# A nanobody against phosphate propanoyltransferase

The surface that this nanobody covered on phosphate propanoyltransferase from *Lysinibacillus capsici* consisted of a short helical stretch and the loops around it, including one near the N-terminus. All structures and binding effects described here were predicted by computer, and none was measured.

Target sequence: MKNKQVHAAVVTNQSIPIAISARHCHVNEKDFYYLFGREAALQSWKDLSQPGQFASQHVLTLKGPKGQIDKVRVLGPFRTATQIEISQTDAIKLGVTPPIRMSGDLEKSESITLIGPHGTLHKKQGLIIVQAHIHMDISDAIAFNVQDKEIVTVEICGDVRQLRLMNVVIRVSPAFVLEMHVDTDEANAAALQHYSIGKLIKME

Starting nanobody: EVQLVESGGGVVQPGGSLRLSCVASRISVSTNVMAWYRQTPGNQRDWLATITIQGQLYYADSVKGRFTVSRDNAKNTVYLQMNSLRPEDTALYYCRDVLNNYWGQGTLVTVSS

Backbone model:
Amino acid sequence: MKNKQVHAAVVTNQSIPIAISARHCHVNEKDFYYLFGREAALQSWKDLSQPGQFASQHVLTLKGPKGQIDKVRVLGPFRTATQIEISQTDAIKLGVTPPIRMSGDLEKSESITLIGPHGTLHKKQGLIIVQAHIHMDISDAIAFNVQDKEIVTVEICGDVRQLRLMNVVIRVSPAFVLEMHVDTDEANAAALQHYSIGKLIKME
Amino acid sequence: EVQLVESGGGVVQPGGSLRLSCVASRISVSTNVMAWYRQTPGNQRDWLATITIQGQLYYADSVKGRFTVSRDNAKNTVYLQMNSLRPEDTALYYCRDVLNNYWGQGTLVTVSS
């Protein structure tokens, strides 16, 4: 079935900044204190591009059946569910098979062991690879003529390793700042540089 | 080149009102998507309100019912009417031409007794 746009609205040609999301963890409050101790505080060490998000000073180890990854950054603020985000390359190193999901979609996702300075915690679920997505506010979505959860293709504008990344998810919230997020595998495939940009390509 | 000039900011007591203006040049506000944002020190800009080419209005929950976006095509101006102002509305307010991604310089609003 085709649900083709009947007529085109004015659509912006603006570039979409790309941020690379390296492996990291979001934690709930209970898991944080178990892993880091009751005296620990989840405090901003470095603010992130999306409002209210920050990297903390805290790191933990991910352990899977085939290996481990140290110094995985804990982000804040607290979430209701502990969520671990890795690349496919990381998954191979750990010996795990996490599903590709949007943030927050953790049910029946992969298990993982978290090792902190004060405790070790086995999570029965919460390990995902995050699908590439674009954060937009309401005005951005109107300007690009897209809707929340719409699937798009983005042309990543590089020198010699240009590519189109399909199945990129639009996420719309009044709290978002325009930015595409990719993982390190996607970034490496495109040979992304510090200030890489994308162009939105809408497919029928 | 597009220029957006905001004005109308100032100091006002809680519960007061202000009307911000954004005068555009080299574009027409009637054929554009225009929006208002605000920024407090150390934070990213927060989206507040949008008026589309068709005149549809969108508001962030934090300002809905208190703020009104409008435009005057003859004066090529977009307005933000701010009522029932609170201390947390203190910020630098920006007008944006969303289709071309141009920003104004901002106008400061301070809500304090």

Residues are numbered sequentially along each chain, with no antibody numbering scheme. The target's helical stretch presented hydrophobic I138, I142 and A143 alongside polar S139 and D140. Its N-terminal loop ran through V10 to Q14, and other loops supplied S49, P51, D137, P174 and V177.

The binder's CDR3 reached both the helix and the N-terminal loop. Its V33, T52 and Y58 lay against target I142, while framework residues Y37, Q44 and W47 met target D137, P51 and P174, respectively. Each design was made from the best one so far, the incumbent, and compared with it.

## V98D

The V98D swap in CDR3 was predicted to weaken binding. Valine had rested against S139 and A143 on the target helix, whereas the aspartate design could not be placed with confidence. A carboxylate here would probably lose access to water and sit near the like charge of target D140. The starting design remained the incumbent.

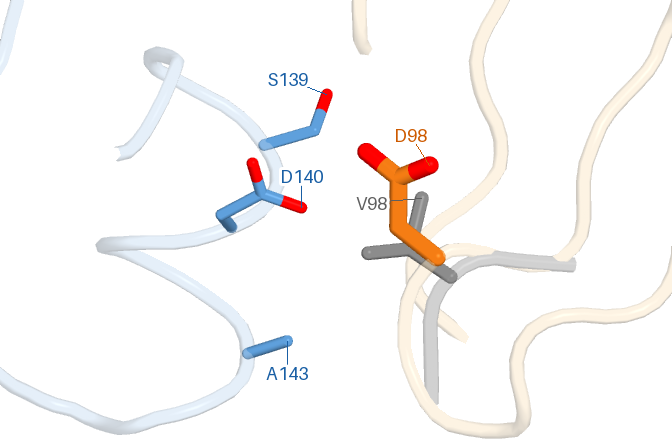
V98D laid onto the earlier pose near target S139, D140 and A143, with the old side chain gray, the new one orange and target residues blue. Each close-up shows one of several predicted models, with close polar atoms joined by dashes; some don't hold up in repeat predictions, and the text doesn't count them.

## A35Q/N101Q

With A35Q in CDR1 and N101Q in CDR3, the design underperformed in silico and was set aside. Binder A35 had only grazed target S139, while N101 had hydrogen-bonded to target Q14 and packed against it. No reliable pose emerged afterward. Both swaps lengthened a side chain, so crowding or a misplaced amide could have been responsible, but their effects could not be separated.

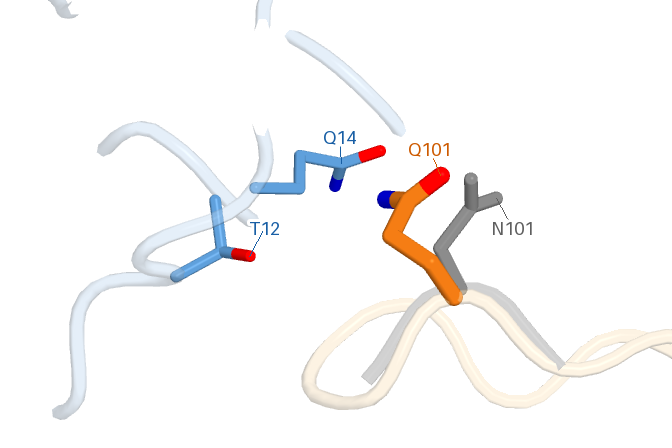
N101Q superimposed on the earlier pose, with target T12 and Q14.

## V98L/L99P

The CDR3 pair V98L/L99P made the nanobody less likely to bind, by the model, and was dropped. Binder V98 had contacted the helix, and L99 had packed on target V10 and A143 while its backbone hydrogen-bonded to T12. The new arrangement was uncertain. Leucine adds bulk, and proline restricts the backbone and removes its NH, so either swap might have disturbed the loop.

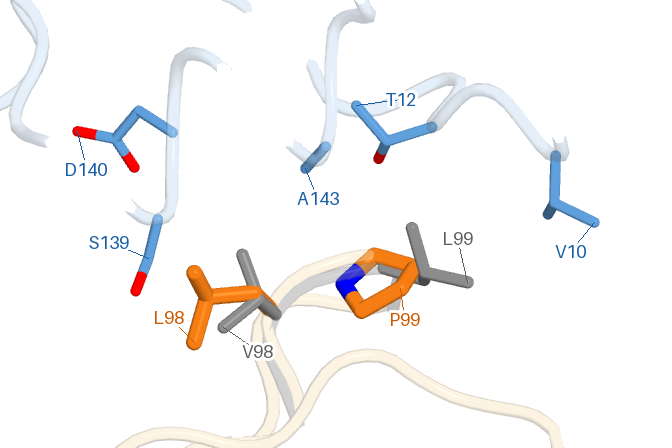
V98L/L99P laid onto the earlier pose beside target V10, T12, S139, D140 and A143.

## N101D

On its own, N101D was predicted to diminish binding, leaving the incumbent unchanged. The asparagine's hydrogen bond and packing with target Q14 gave way to a complex with no dependable pose. Aspartate has nearly the same shape, which suggested that the added charge or the loss of the amide's hydrogen-bond donor was the difficulty.

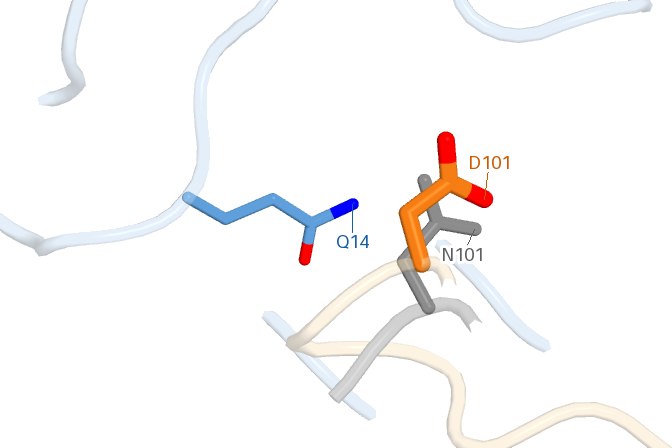
N101D and target Q14 in close-up.

## T50H

In CDR2, T50H underperformed the incumbent in silico and was not kept. The threonine had formed a hydrogen bond with target S139, but the model did not settle on a pose with histidine. Although histidine can also hydrogen-bond, its larger ring probably could not reproduce the geometry of a short hydroxyl side chain facing the helix.

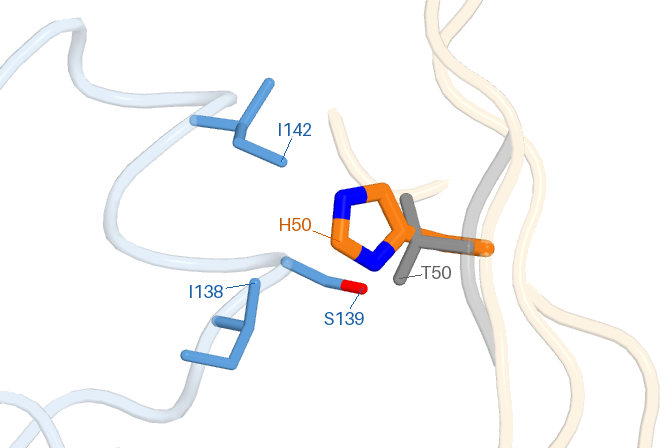
T50H overlaid on the earlier pose, with target I138, S139 and I142.

## L99I

The CDR3 swap L99I was predicted to boost binding, and this design became the incumbent. Like leucine, isoleucine packed on target V10 and A143 and made a backbone hydrogen bond to T12, so these contacts did not explain the gain. Isoleucine branches closer to the backbone, which may have steadied the loop or improved its fit against those nonpolar residues.

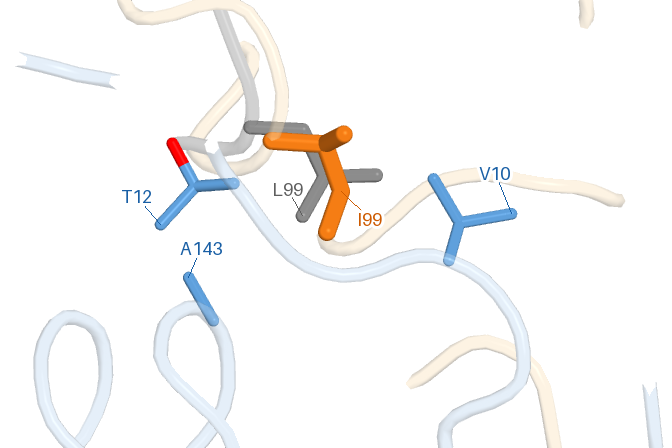
L99I beside target V10, T12 and A143.

## T50L

Adding T50L to the new incumbent was predicted to weaken binding sharply, and the swap was discarded. Leucine could not supply the hydroxyl that had bonded to target S139, and the binder's placement became unreliable. Taken with the histidine result, this suggested that position 50 needed to be small as well as polar.

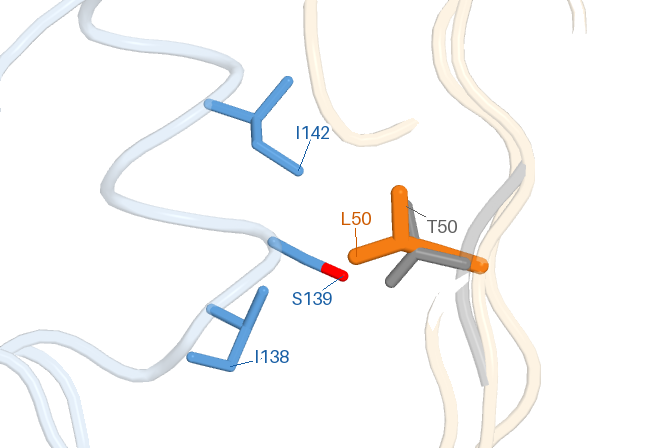
T50L laid onto the earlier pose next to target I138, S139 and I142.

## R96L

The design carrying R96L in CDR3 was far less likely to bind, by the model. In the incumbent, the arginine formed a salt bridge with target D140 and a hydrogen bond with Q14, linking the helix to the N-terminal loop. Leucine has neither the charge nor the donors for that role, a likely reason why no convincing pose was found. Arginine stayed.

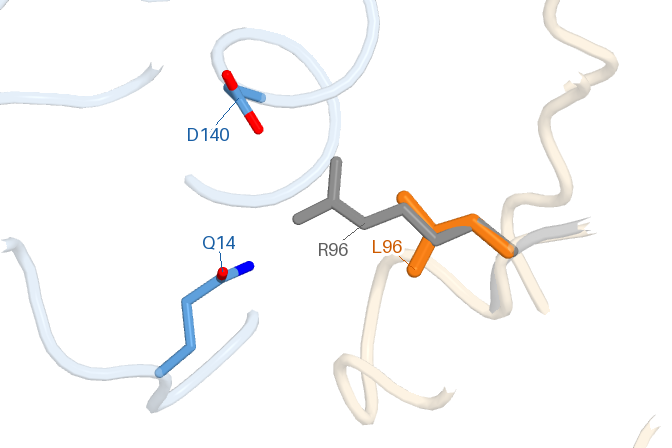
R96L superimposed on the earlier pose, with target Q14 and D140.

## V98T

With V98T, the nanobody outperformed the incumbent in silico and replaced it. Threonine retained valine's packing on target S139 and A143 and its backbone hydrogen bond to Q14, and added a hydrogen bond to S139. Elsewhere, binder I99 gained contact with target V11, while W47 lost its hydrogen bond to S139.

Threonine is roughly valine with one methyl group replaced by a hydroxyl. It therefore seemed to offer the serine a polar partner while preserving the fit, without the charge that aspartate had brought.

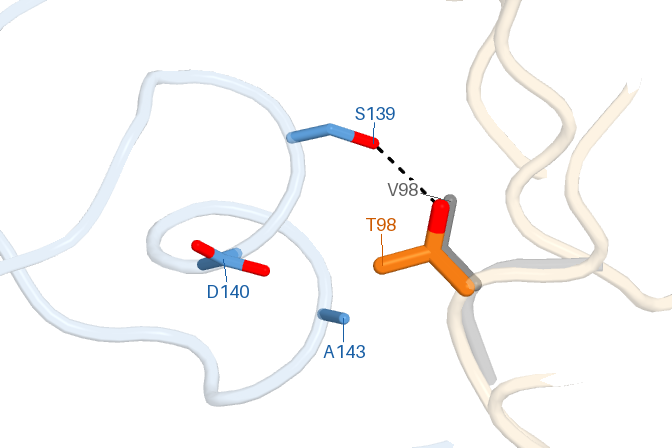
V98T near target S139, D140 and A143.

## Y58I/T98S

Combining Y58I in CDR2 with T98S in CDR3 was predicted to diminish binding greatly, so neither went forward. Binder Y58 had covered target I138 and I142, and T98 had provided both packing and hydrogen bonding at S139. The variant had no trustworthy pose. Losing the aromatic face or the threonine's methyl group could each have loosened contact with the helix, and the pair did not reveal which mattered.

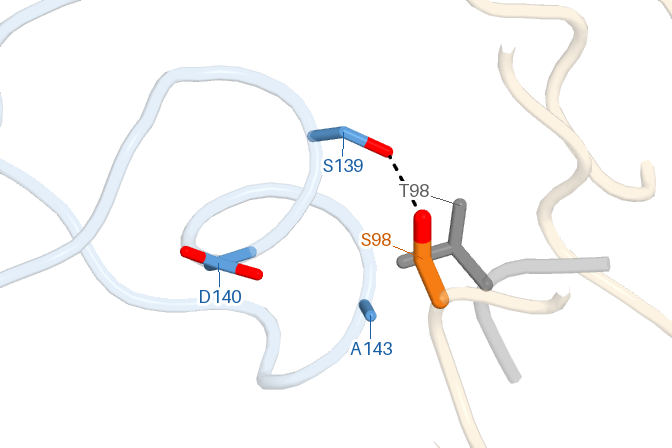
T98S shown with target S139, D140 and A143.

## N101S

The N101S design underperformed by a wide margin in silico and was rejected. Serine still hydrogen-bonded to target Q14 and packed against it, although binder I99 lost its contact with target V11. That small difference hardly explained so large a decline. Asparagine may have helped shape CDR3 in a way that a bond to Q14 alone did not ensure.

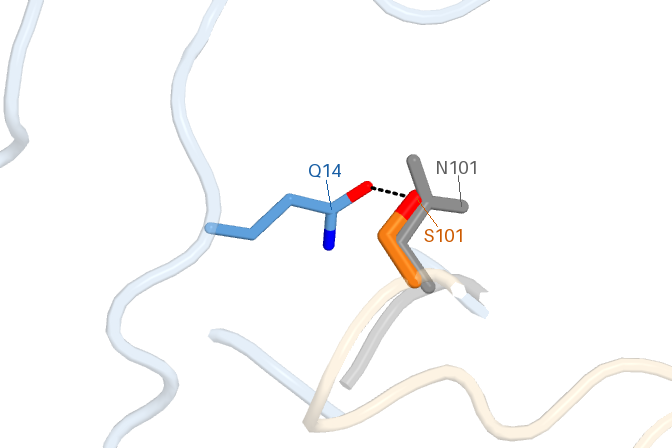
N101S alongside target Q14.

## T98E

A marked weakening of binding was predicted for T98E, and threonine was retained. Its compact side chain had fitted against target S139 and A143 and hydrogen-bonded to the serine, whereas glutamate left the pose unresolved. As with aspartate, a negative charge near target D140 was a plausible cause, here compounded by extra length.

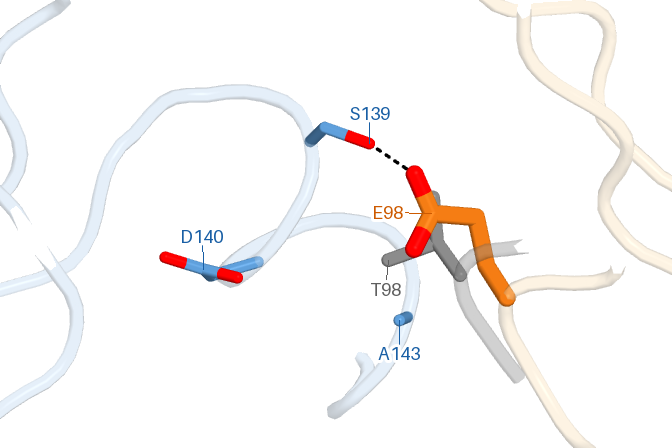
T98E with target S139, D140 and A143.

## I99D

By the model, I99D left the nanobody much less likely to bind, and the incumbent stood. Isoleucine had packed on target V10, V11, T12 and A143, with a backbone hydrogen bond to T12. Aspartate merely brushed Q14 and A143. Binder I53 also lost target V10, while binder V33 and T50 picked up contacts with A143 and I142, respectively.

The binder thus appeared to let go of much of the N-terminal loop, probably because a carboxylate suited that largely nonpolar patch poorly. The added helix contacts did not compensate.

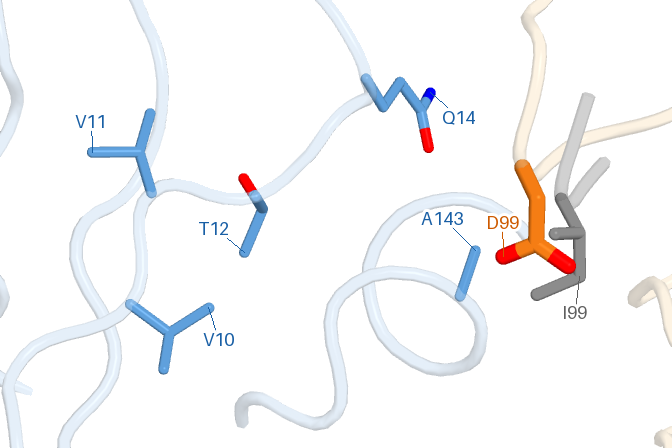
I99D among target V10, V11, T12, Q14 and A143.

## N101Y

Tyrosine at this CDR3 position, N101Y, was predicted to diminish binding severely and was not adopted. Asparagine had sat against target Q14 and hydrogen-bonded to it, but the variant yielded no firm pose. Tyrosine carries its hydroxyl at the far end of a bulky ring, probably a poor geometric substitute for the short amide.

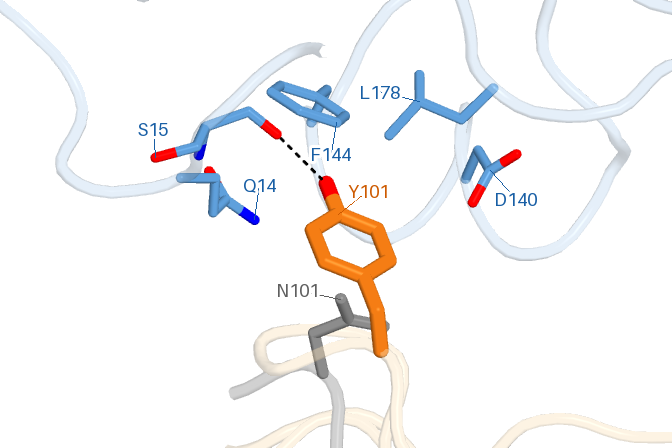
N101Y with target Q14, S15, D140, F144 and L178.

## N101H

The N101H swap likewise underperformed heavily in silico, so the incumbent held. Histidine can sometimes stand in for asparagine because its ring nitrogens donate and accept hydrogen bonds. Here, a defined contact with target Q14 was replaced by an uncertain complex, suggesting again that hydrogen-bonding ability was insufficient without the amide's shape.

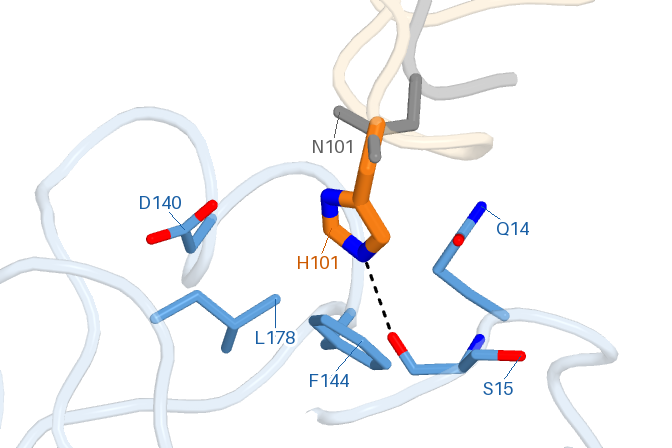
N101H in close-up with target Q14, S15, D140, F144 and L178.

## N101P

For N101P, the prediction was a steep weakening of binding, and asparagine stayed in place. Proline had no polar side chain to offer target Q14, and the complex could not be modelled with confidence. Its ring may also have bent CDR3 away from the conformation that presented binder residues 96 to 99.

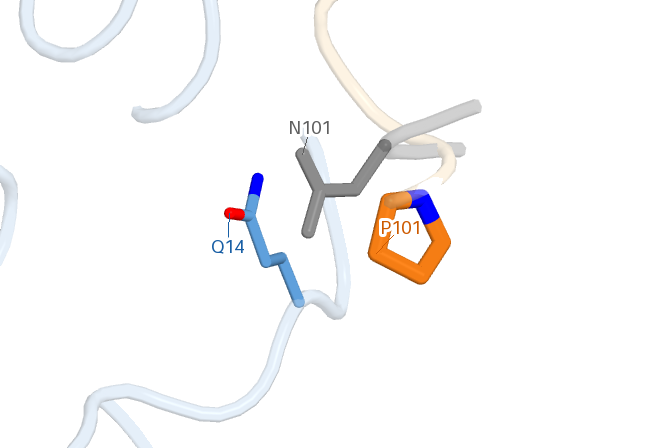
N101P overlaid on the earlier pose beside target Q14.

## A35L

In CDR1, A35L made binding far less likely, by the model, and was abandoned. Alanine had made only glancing contact with target S139, yet leucine produced no credible pose. A light contact need not mean spare room. The larger side chain may have crowded the helix or neighboring binder residues, an inference also consistent with the earlier design containing A35Q.

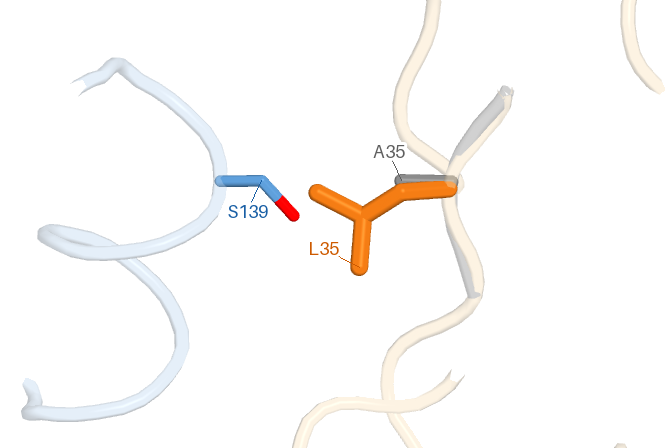
A35L laid onto the earlier pose near target S139.

## N32S/Q54E

Together, N32S in CDR1 and Q54E in CDR2 were predicted to strengthen binding, and the design became the incumbent. Neither position touched the target consistently before or after, so direct contacts offered no explanation. Altered loop preferences or longer-range electrostatics were possible, but neither swap was tried alone and neither could take the credit.

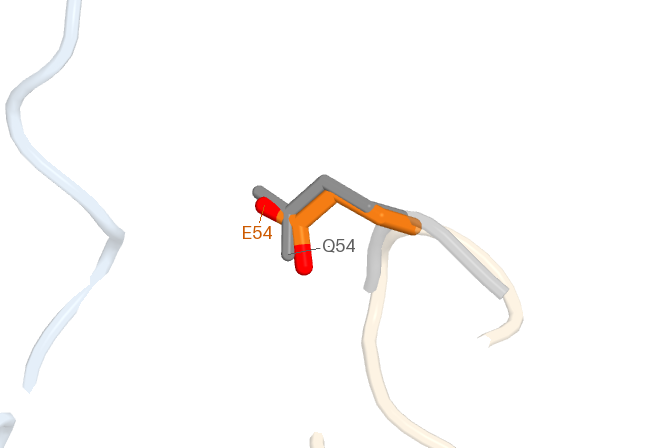
Q54E in close-up, with no target residue near enough to be drawn.

## The resulting design

The best design overall carried N32S/Q54E/V98T/L99I. It far outperformed the starting nanobody in silico, and its interface was predicted with confidence.

Final nanobody: EVQLVESGGGVVQPGGSLRLSCVASRISVSTSVMAWYRQTPGNQRDWLATITIEGQLYYADSVKGRFTVSRDNAKNTVYLQMNSLRPEDTALYYCRDTINNYWGQGTLVTVSS

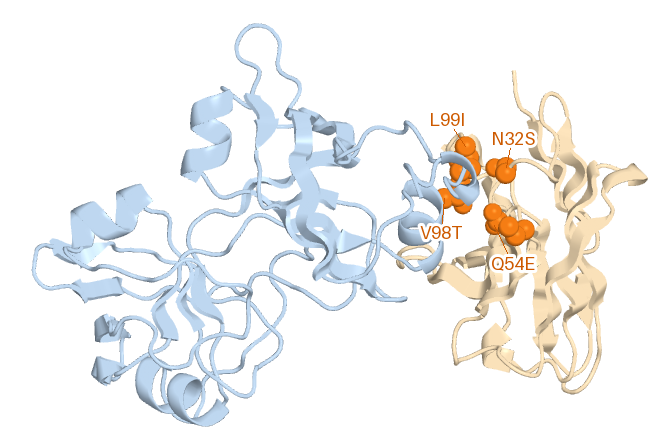
The whole final complex, with the target pale blue, the binder pale orange and side chains that differ from the start as orange spheres.

## What this target wants from a binder

The predictions favored a CDR3 that joined the target's helix to its N-terminal loop. That meant arginine at binder position 96 for target D140 and Q14, and compact, neutral threonine at 98 for S139 and A143. Position 99 favored hydrophobic isoleucine against target V10 to T12 and A143, with its backbone bonded to T12. At 101, facing Q14, asparagine was preferred to every alternative tried.

Outside CDR3, the predictions favored a small hydroxyl side chain at binder position 50 and alanine at 35, both near target S139. The modelled interface also relied on binder V33, T52 and Y58 covering target I142, I53 meeting V10, and framework Y37, Q44 and W47 lying on D137, P51 and P174. None of these was varied alone, so their individual importance remained open.

The swaps to avoid, according to the predictions, were those that put acidic residues at 98, 99 or 101, added bulk at 35 or 50, or removed the arginine at 96. At the interface itself, the predicted gains came from swaps that kept side-chain size while adjusting branching or adding a well-placed hydroxyl.